Researcher: The target is a PaaI family thioesterase from Oligoflexus: MGLFPASIDLASLNRDWRPKAESSIGLNFVDIGENSITAEFTVGDAMLQPHGIMHGGFSCLVGEGMGSVAGNLSLKDPALAVVGQNLQALHLRPAKPGDVLRARVQAVHVGRRSQIWETEIRDQRSEKLVARVTLTVAVVERPG

The starting antibody Fv is: VH: QVQLVQSGAEVKKPGSSVKVSCKASGYTFTGYRINWVRQAPGQGLEWMGRVDPGKGTTDYAEKFKKRVTITADKSTSTAYMELSSLRSEDTAVYYCARSYPDYSGLEYWGQGTLVTVSS VL: EIVLTQSPDFQSVTPKEKVTITCSANSAVRQVYWYQQKPDQSPKLWVHGTSFLASGVPSRFSGSGSGTDFTLTINSLEAEDAATYYCHHGQGSPWTFGGGTKVEIK

Structure prediction before any mutation:
């Protein structure tokens, strides 16, 4: 059985589920698997740290967003939501302006009260791992 | 640089078997699945099945399930497709193609292997 | 088994004209993939995630659709676009392809 509702498709995911912050860097979802979601984005000038490579904080932003989307989609009860509690990142390789990065989120643990999601961010062309981001979320009642 | 290099063309008699190899390079073999897709002359593409070399699992299209065996050798980074009880209708180009686990895009393809089945 | 039906089987189109290829599924799929194949060559991934162009694919190509109905469009046909195009889904087992649409220059 897959982790995500059969009713969600890629068109609706990009229309309704893209967080505004990730949208602003041009992140698009490109695949929904049974137990994973894949997105792509291109490293732009606004994402650079002082030495001219992508700021590691953008990997963290992407991992937070991907994990939150996957976590919320995995919930069967519409009265529930996930909220971020802890994020850990391994920054393994630089990414340069113009690089296309592929982020793929997969579940480490999907529990009743907490979930753990891991996002691997790879250079799309070389497939080398740029970062690995682990997000722990709490399952809470949706406000309002 | 990802490459999938397949074994050469084969001519087979009806009732025999063929085993096509697909040698992978330029990536971590056990991190990706190898799919087999065939194309009869002048026809479309037909998915036959796949192997996950990391998990050691396979999945076969029902049409081929009784006649196809798909394997992987991690030590040589090579996938194999064996089709038995060949008929003239099995004349086709056989492709291997790589995908991520749980991702459906076939981004890298082998060059194809022509298998001709004739009396 | 999800069946993908492509239409038309064949188009002969004047250069610079618009090409539209449809792919209809007999039940809903999350996304489709498009491949371009030229004679004596392996297929190439052309569009993934229904609407996202693979690396190196010209911007005159676009993909769209959802549910059961998907479209690949070439908004101004160039000579190098003459090829056969296949749609594909990877939902469950088996994976299936559409029957293909051959596009030729008139």
């Amino acid at each position: 059985m897959g982790l995500f509702p059969a009713s969600i498709d890629l068109a609706s995911l990009n229309r309704d589920w893209r967080p505004k912050a990730e949208s602003s860097i041009g992140l698009n979802f490109v695949d929904i698997g049974e137990n994973s979601i894949t997105a792509e984005f291109t490293v732009g000038d606004a994402m650079l740290q002082p030495h001219g490579i992508m700021h590691g904080g953008f990997s963290c932003l992407v991992g937070e967003g991907m994990g939150s989307v996957a976590g919320n989609l995995s919930l069967k009860d519409p009265a529930l939501a996930v909220v971020g509690q802890n994020l850990q990142a391994l920054h393994l390789r630089p990414a340069k302006p113009g690089d296309v990065l592929r982020a793929r989120v997969q579940a480490v643990h999907v529990g009743r009260r907490s979930q753990i999601w891991e996002t691997e961010i790879r250079d799309q062309r070389s497939e080398k791992l740029v970062a690995r981001v682990t997000l722990t979320v709490a399952v809470v009642e949706r406000p309002g | 640089q990802v490459q999938l290099v397949q074994s050469g063309a084969e001519v087979k008699k009806p009732g025999s078997s063929v085993k096509v190899s697909c040698k992978a390079s330029g990536y971590t073999f056990t991190g990706y699945r190898i799919n087999w897709v065939r194309q009869a002359p002048g026809q479309g593409l037909e998915w036959m099945g796949r192997v996950d070399p990391g998990k050691g699992t396979t999945d076969y299209a029902e049409k081929f399930k009784k006649r196809v065996t798909i394997t992987a050798d991690k030590s040589t980074s090579t996938a194999y497709m064996e089709l038995s009880s060949l008929r003239s209708e099995d004349t086709a180009v056989y492709y291997c193609a790589r995908s991520y686990p749980d991702y459906s895009g076939l981004e890298y393809w082998g060059q194809g292997t022509l298998v001709t089945v004739s009396s | 088994e999800i069946v993908l039906t492509q239409s038309p089987d064949f188009q002969s189109v004047t250069p610079k004209e618009k090409v539209t290829i449809t792919c209809s599924a007999n039940s809903a799929v999350r996304q489709v993939y498009w491949y371009q194949q030229k004679p004596d060559q392996s297929p190439k991934l052309w569009v993934h995630g229904t609407s996202f162009l693979a690396s190196g694919v010209p911007s005159r190509f676009s993909g769209s659709g959802s549910g059961t109905d998907f479209t690949l469009t070439i908004n101004s046909l160039e000579a190098e676009d003459a090829a056969t195009y296949y749609c594909h889904h990877g939902q469950g087992s088996p994976w299936t392809f559409g029957g293909g649409t051959k596009v030729e220059i008139k």

Modeller: All structures and outcomes here are computed predictions, with no confirmation by experiment.

Researcher: Numbering each chain sequentially, what does light Q31R do?

Modeller: This mutant is expected to be a much weaker binder than the starting design. Light Q31, in CDR-L1, lies against target L10 and D31 and hydrogen bonds to the backbone of target I32. Arginine yields no reliable pose, perhaps because it is too long for that spot.

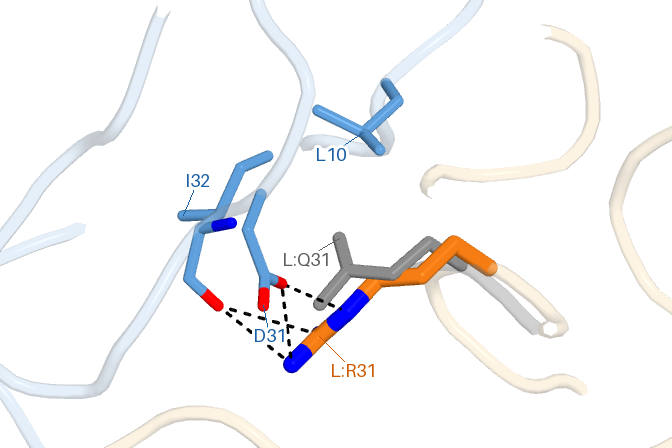
Light Q31R near target L10, D31 and I32, with the old side chain gray, the new one orange and target residues blue. Each close-up shows one of several predicted models, with close polar atoms joined by dashes; some don't hold up in repeat predictions, and the text doesn't count them.

Researcher: What about light Q31Y?

Modeller: Again, a much weaker binder is expected. The antibody cannot be placed with confidence. A rigid ring probably fits poorly where the slender glutamine reaches the target backbone.

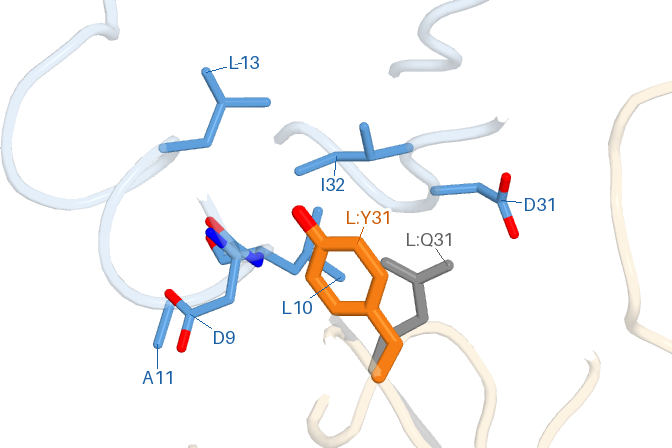
Light Q31Y laid onto the earlier pose, near target L10, D31 and I32.

Researcher: And light R30I, next door?

Modeller: It is expected to be a far weaker binder. Light R30 hydrogen bonds to the backbone of target F4, P5 and I8, touches D9 and I32, and pairs its own backbone with that of L10. Isoleucine's side chain cannot donate hydrogen bonds, which may be why no dependable pose emerges.

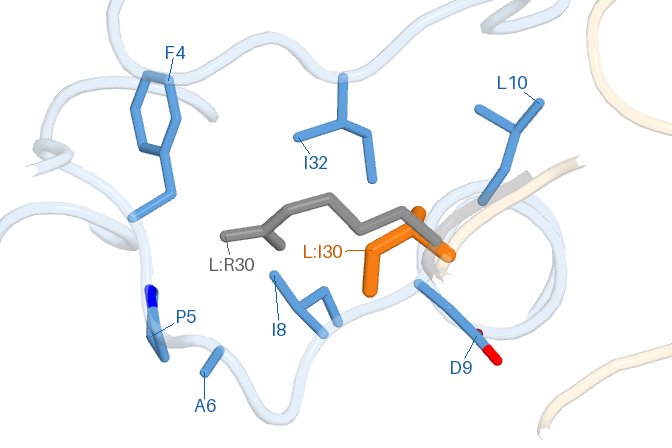
Light R30I laid onto the earlier pose, near target F4, P5, I8 and L10.

Researcher: How does light Y33F fare?

Modeller: The expectation is a much weaker binder. Light Y33, also in CDR-L1, hydrogen bonds to target D31. Phenylalanine lacks the hydroxyl and only grazes that aspartate. Light Q31 gains a hydrogen bond to target D31, but apparently this does not make up for a bulky ring that offers the carboxylate no polar partner.

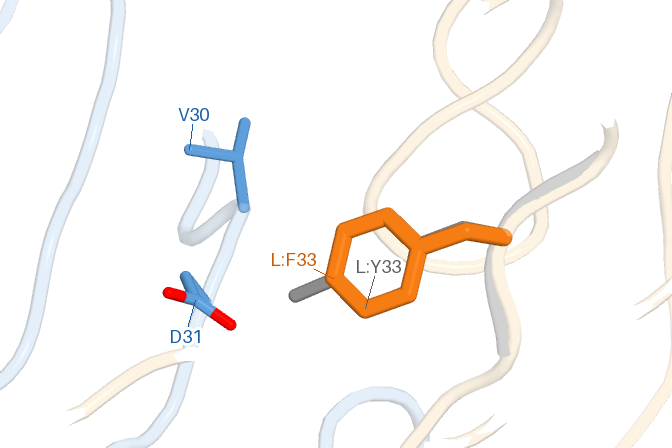
Light Y33F beside target V30 and D31.

Researcher: What happens with heavy E107Q?

Modeller: That replacement is expected to give a far weaker binder. Heavy E107, in CDR-H3, forms a salt bridge with target R102, though it also sits near the negative target E127. With glutamine, the pose is uncertain. This suggests that the salt bridge is worth more than relief from the repulsion.

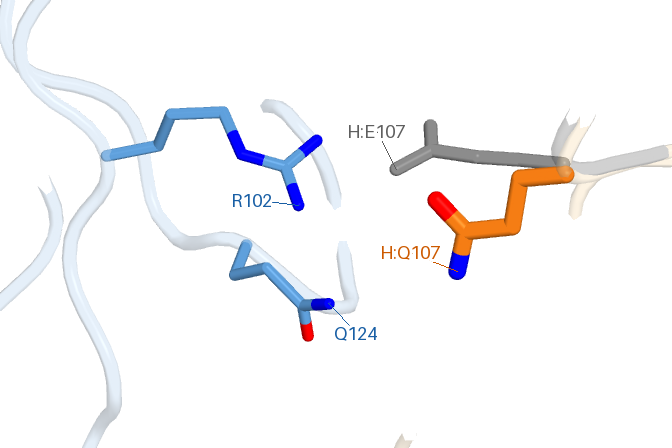
Heavy E107Q with target R102 and Q124.

Researcher: And heavy E107D?

Modeller: It too is expected to be a much weaker binder, with no trustworthy pose. Aspartate keeps the charge but is one carbon shorter, so reaching target R102 seems to matter as well.

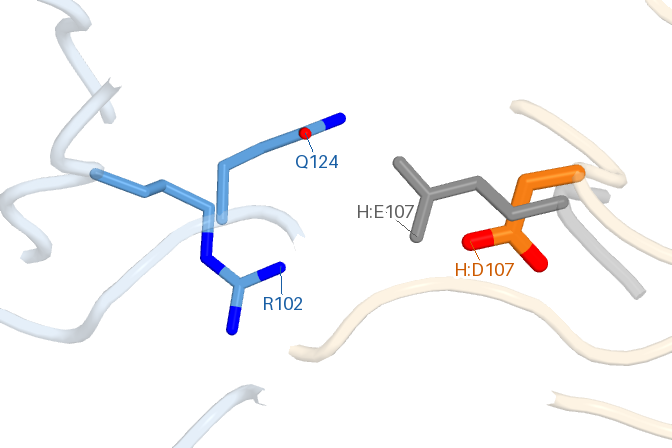
Heavy E107D with target R102 and Q124.

Researcher: What does heavy D102S do?

Modeller: A weaker binder is expected. Heavy D102, in CDR-H3, nestles against the target loop at G33 and E34, hydrogen bonding to the backbone of E34, N35 and S36 and to the S36 side chain. Serine is left with only a backbone hydrogen bond to target S36. A carboxylate can accept bonds from several backbone NH groups at once, a role a short hydroxyl probably cannot fill.

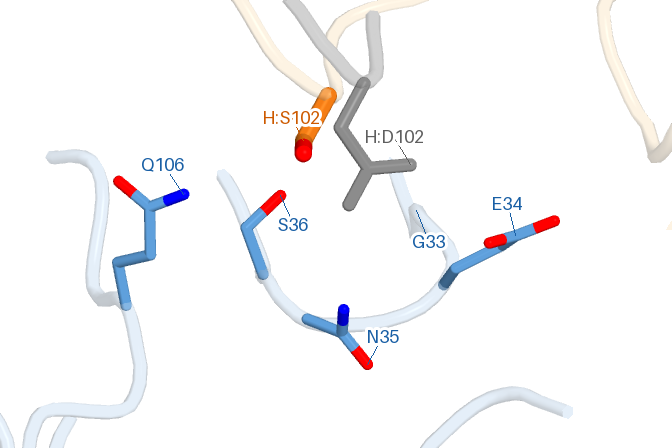
Heavy D102S beside target G33, E34, N35 and S36.

Researcher: How about heavy E107H?

Modeller: This mutant is expected to be a weaker binder, so the starting design remains the best design so far. The salt bridge to target R102 becomes a hydrogen bond, and heavy Y100 also gains one to that arginine. Keeping a polar link may explain why histidine costs less than glutamine or aspartate.

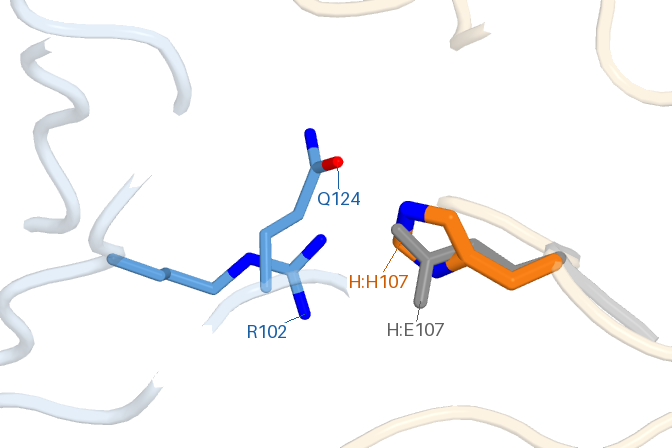
Heavy E107H with target R102 and Q124.

Researcher: What about light Y33N?

Modeller: It is expected to be a stronger binder and becomes the best design so far. The tyrosine's hydrogen bond to target D31 disappears, and asparagine makes no lasting target contact. However, heavy S104 now makes backbone and side-chain hydrogen bonds with target D31, and heavy Y103 settles against target T38. Phenylalanine also gives up the tyrosine's bond, so the difference may be that a smaller, polar residue lets CDR-H3 take over.

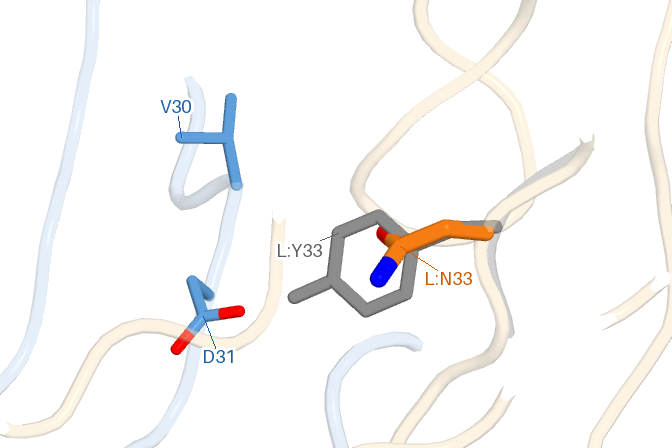
Light Y33N beside target V30 and D31.

Researcher: With light Y33N carried forward, what does heavy Y100H do?

Modeller: Against the best design so far, it is expected to be a weaker binder. Heavy Y100, in CDR-H3, rests against target R102. Histidine keeps that contact and adds hydrogen bonds to target R102 and E127, but heavy R98 loses its salt bridge to E127. Heavy D102 also trades its contact with target G33 and its bond to the E34 backbone for contacts with target T38, R102 and R104. The new interactions seem to be worth less than those they displace.

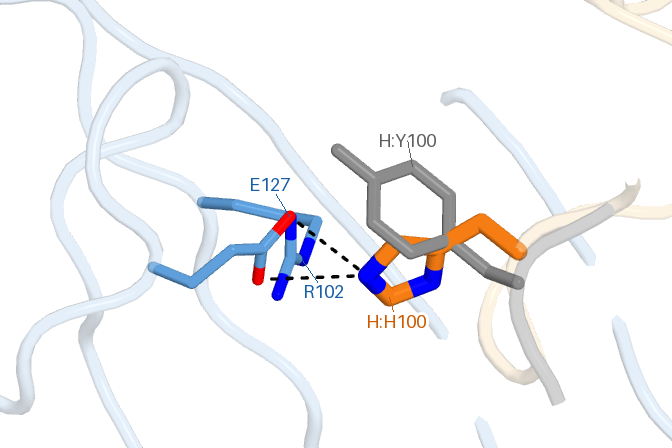
Heavy Y100H with target R102 and E127, the old binder laid onto the new pose.

Researcher: And light Q31Y in this background?

Modeller: As before, a much weaker binder is expected. Here light Q31 touches target L10 and hydrogen bonds to both target D31 and the I32 backbone. Tyrosine gives no reliable pose, so shrinking light residue 33 does not appear to make a ring acceptable here.

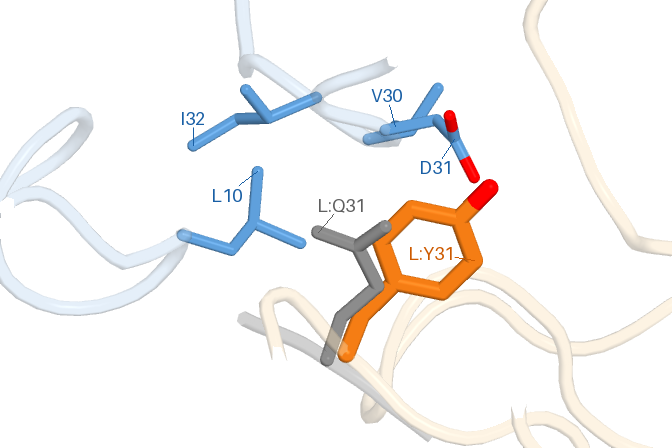
Light Q31Y laid onto the earlier pose, near target L10, V30, D31 and I32.

Researcher: How does light R30K fare?

Modeller: It is expected to be a far weaker binder, and its placement is uncertain. Lysine keeps the positive charge but lacks arginine's broad guanidinium group, which probably is what spans the backbone carbonyls of target F4, P5 and I8.

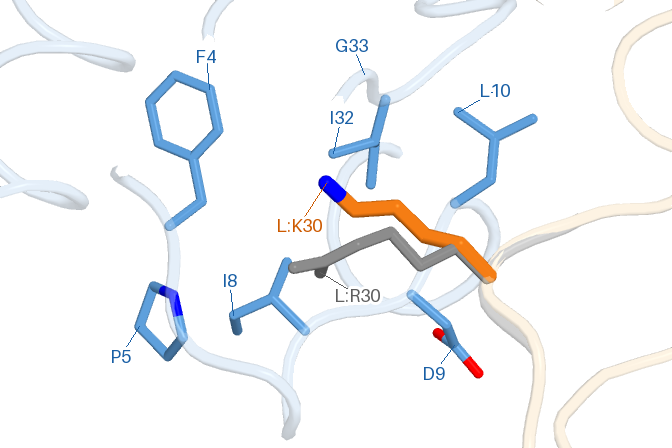
Light R30K laid onto the earlier pose, near target F4, P5, I8 and D9.

Researcher: And light R30Y?

Modeller: That replacement is also expected to make a much weaker binder, without a convincing pose. Tyrosine offers bulk and a hydroxyl, but like isoleucine and lysine it seems unable to reproduce arginine's bonds to the target's N-terminal loop.

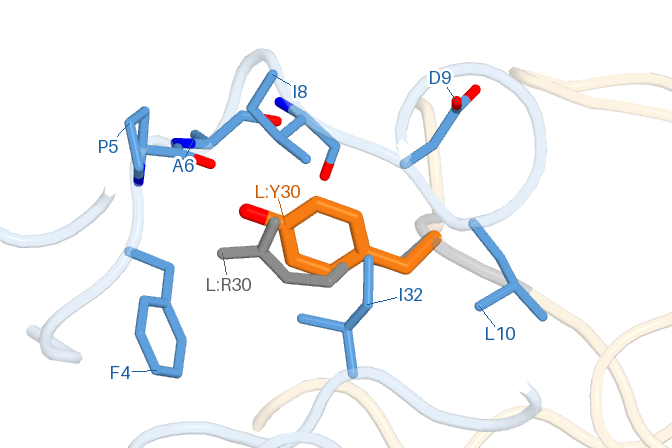
Light R30Y laid onto the earlier pose, near target F4, P5, I8 and I32.

Researcher: What happens with light H48W?

Modeller: The mutant is expected to be a far weaker binder. Light H48 is a framework residue that leans on target V30. Tryptophan might seem to suit a valine, but no dependable complex is predicted. Its larger ring may crowd the interface.

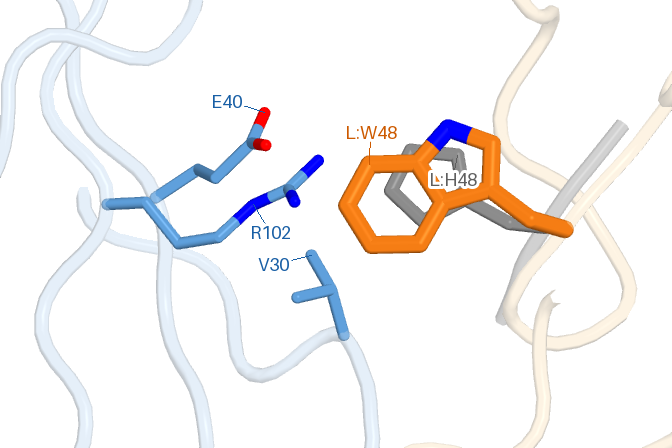
Light H48W with target V30, E40 and R102.

Researcher: What about heavy Y103Q?

Modeller: A much weaker binder is expected. Heavy Y103, in CDR-H3, lies across target D31 and T38. The mutant adopts a different pose, with glutamine against target P78, which suggests that the ring helps seat the antibody on the target's strands.

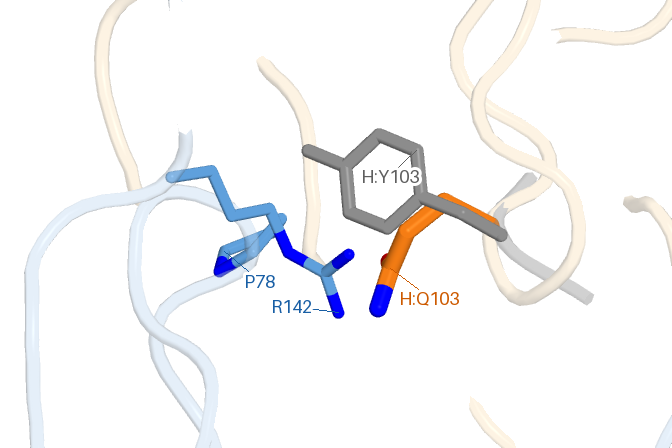
Heavy Y103Q with target P78 and R142, the old binder laid onto the new pose.

Researcher: And heavy Y103G?

Modeller: This one is likewise expected to be a far weaker binder, and its pose is unresolved. Glycine removes the side chain that covers target D31 and T38, and may also loosen the loop.

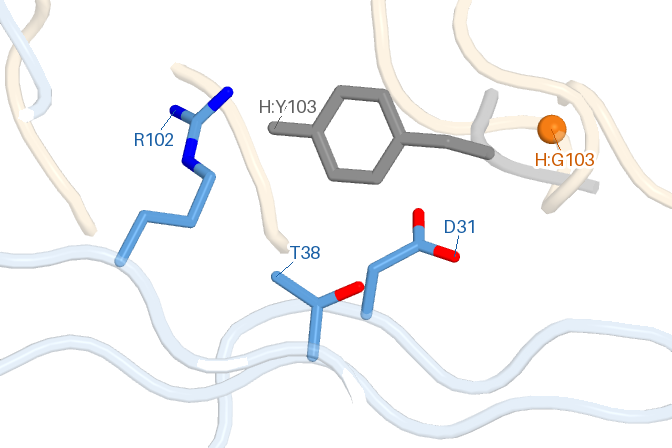
Heavy Y103G laid onto the earlier pose, near target D31, T38 and R102.

Researcher: What does heavy Y100K do?

Modeller: It is expected to be a stronger binder, and the replacement is kept. The tyrosine's contact with target R102 gives way to a positive lysine near that positive arginine, so the direct contacts do not explain the gain. One possible clue is that lysine, unlike histidine, leaves the salt bridge between heavy R98 and target E127 intact.

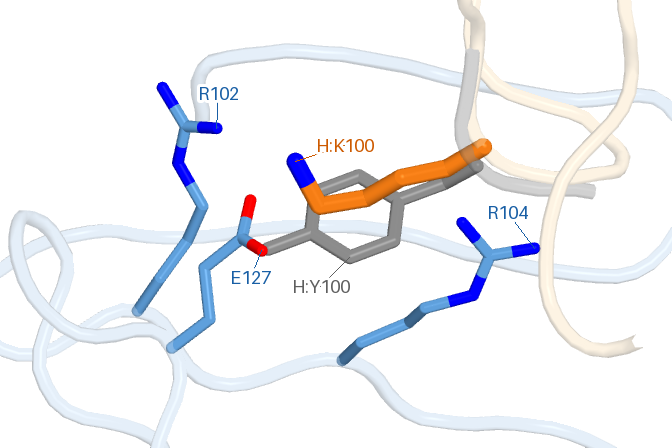
Heavy Y100K with target R102, R104 and E127.

Researcher: Which design is best overall?

Modeller: Light Y33N + heavy Y100K, which is expected to be a much stronger binder than the starting design and has a confidently predicted interface. Its sequence is: VH: QVQLVQSGAEVKKPGSSVKVSCKASGYTFTGYRINWVRQAPGQGLEWMGRVDPGKGTTDYAEKFKKRVTITADKSTSTAYMELSSLRSEDTAVYYCARSKPDYSGLEYWGQGTLVTVSS VL: EIVLTQSPDFQSVTPKEKVTITCSANSAVRQVNWYQQKPDQSPKLWVHGTSFLASGVPSRFSGSGSGTDFTLTINSLEAEDAATYYCHHGQGSPWTFGGGTKVEIK

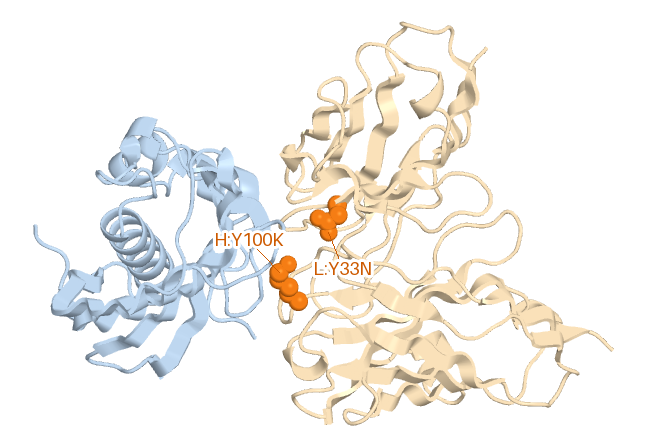
The whole final complex, with the target pale blue, the binder pale orange, and light N33 and heavy K100 as orange spheres.

Researcher: What does this target want from a binder?

Modeller: The predictions favor polar side chains closely fitted to the target's exposed backbone. That means arginine at light 30 for target F4, P5 and I8, glutamine at light 31 for target I32, and aspartate at heavy 102 for the target loop from E34 to S36.

Over the strands, they favor tyrosine at heavy 103, which covers target D31 and T38 and, in the final design, hydrogen bonds to target R102. Light H48 and F52 lie against target V30. A small polar asparagine is preferred at light 33, with heavy S104 supplying hydrogen bonds to target D31.

At the charged patch, they favor heavy E107 paired with target R102 and heavy R98 with target E127, plus lysine at heavy 100. Heavy Y32 and P101 add hydrogen bonds to target E127 and R104 respectively, though their value, like that of heavy R98, heavy S104 and light F52, is inferred from contacts alone.

The predictions argue against bulkier residues at light 31 or 48, phenylalanine at light 33, histidine at heavy 100, removing the ring at heavy 103, and neutralizing heavy 102 or 107. Even keeping the charge is not enough at light 30 or heavy 107, where shape and reach appear to matter too.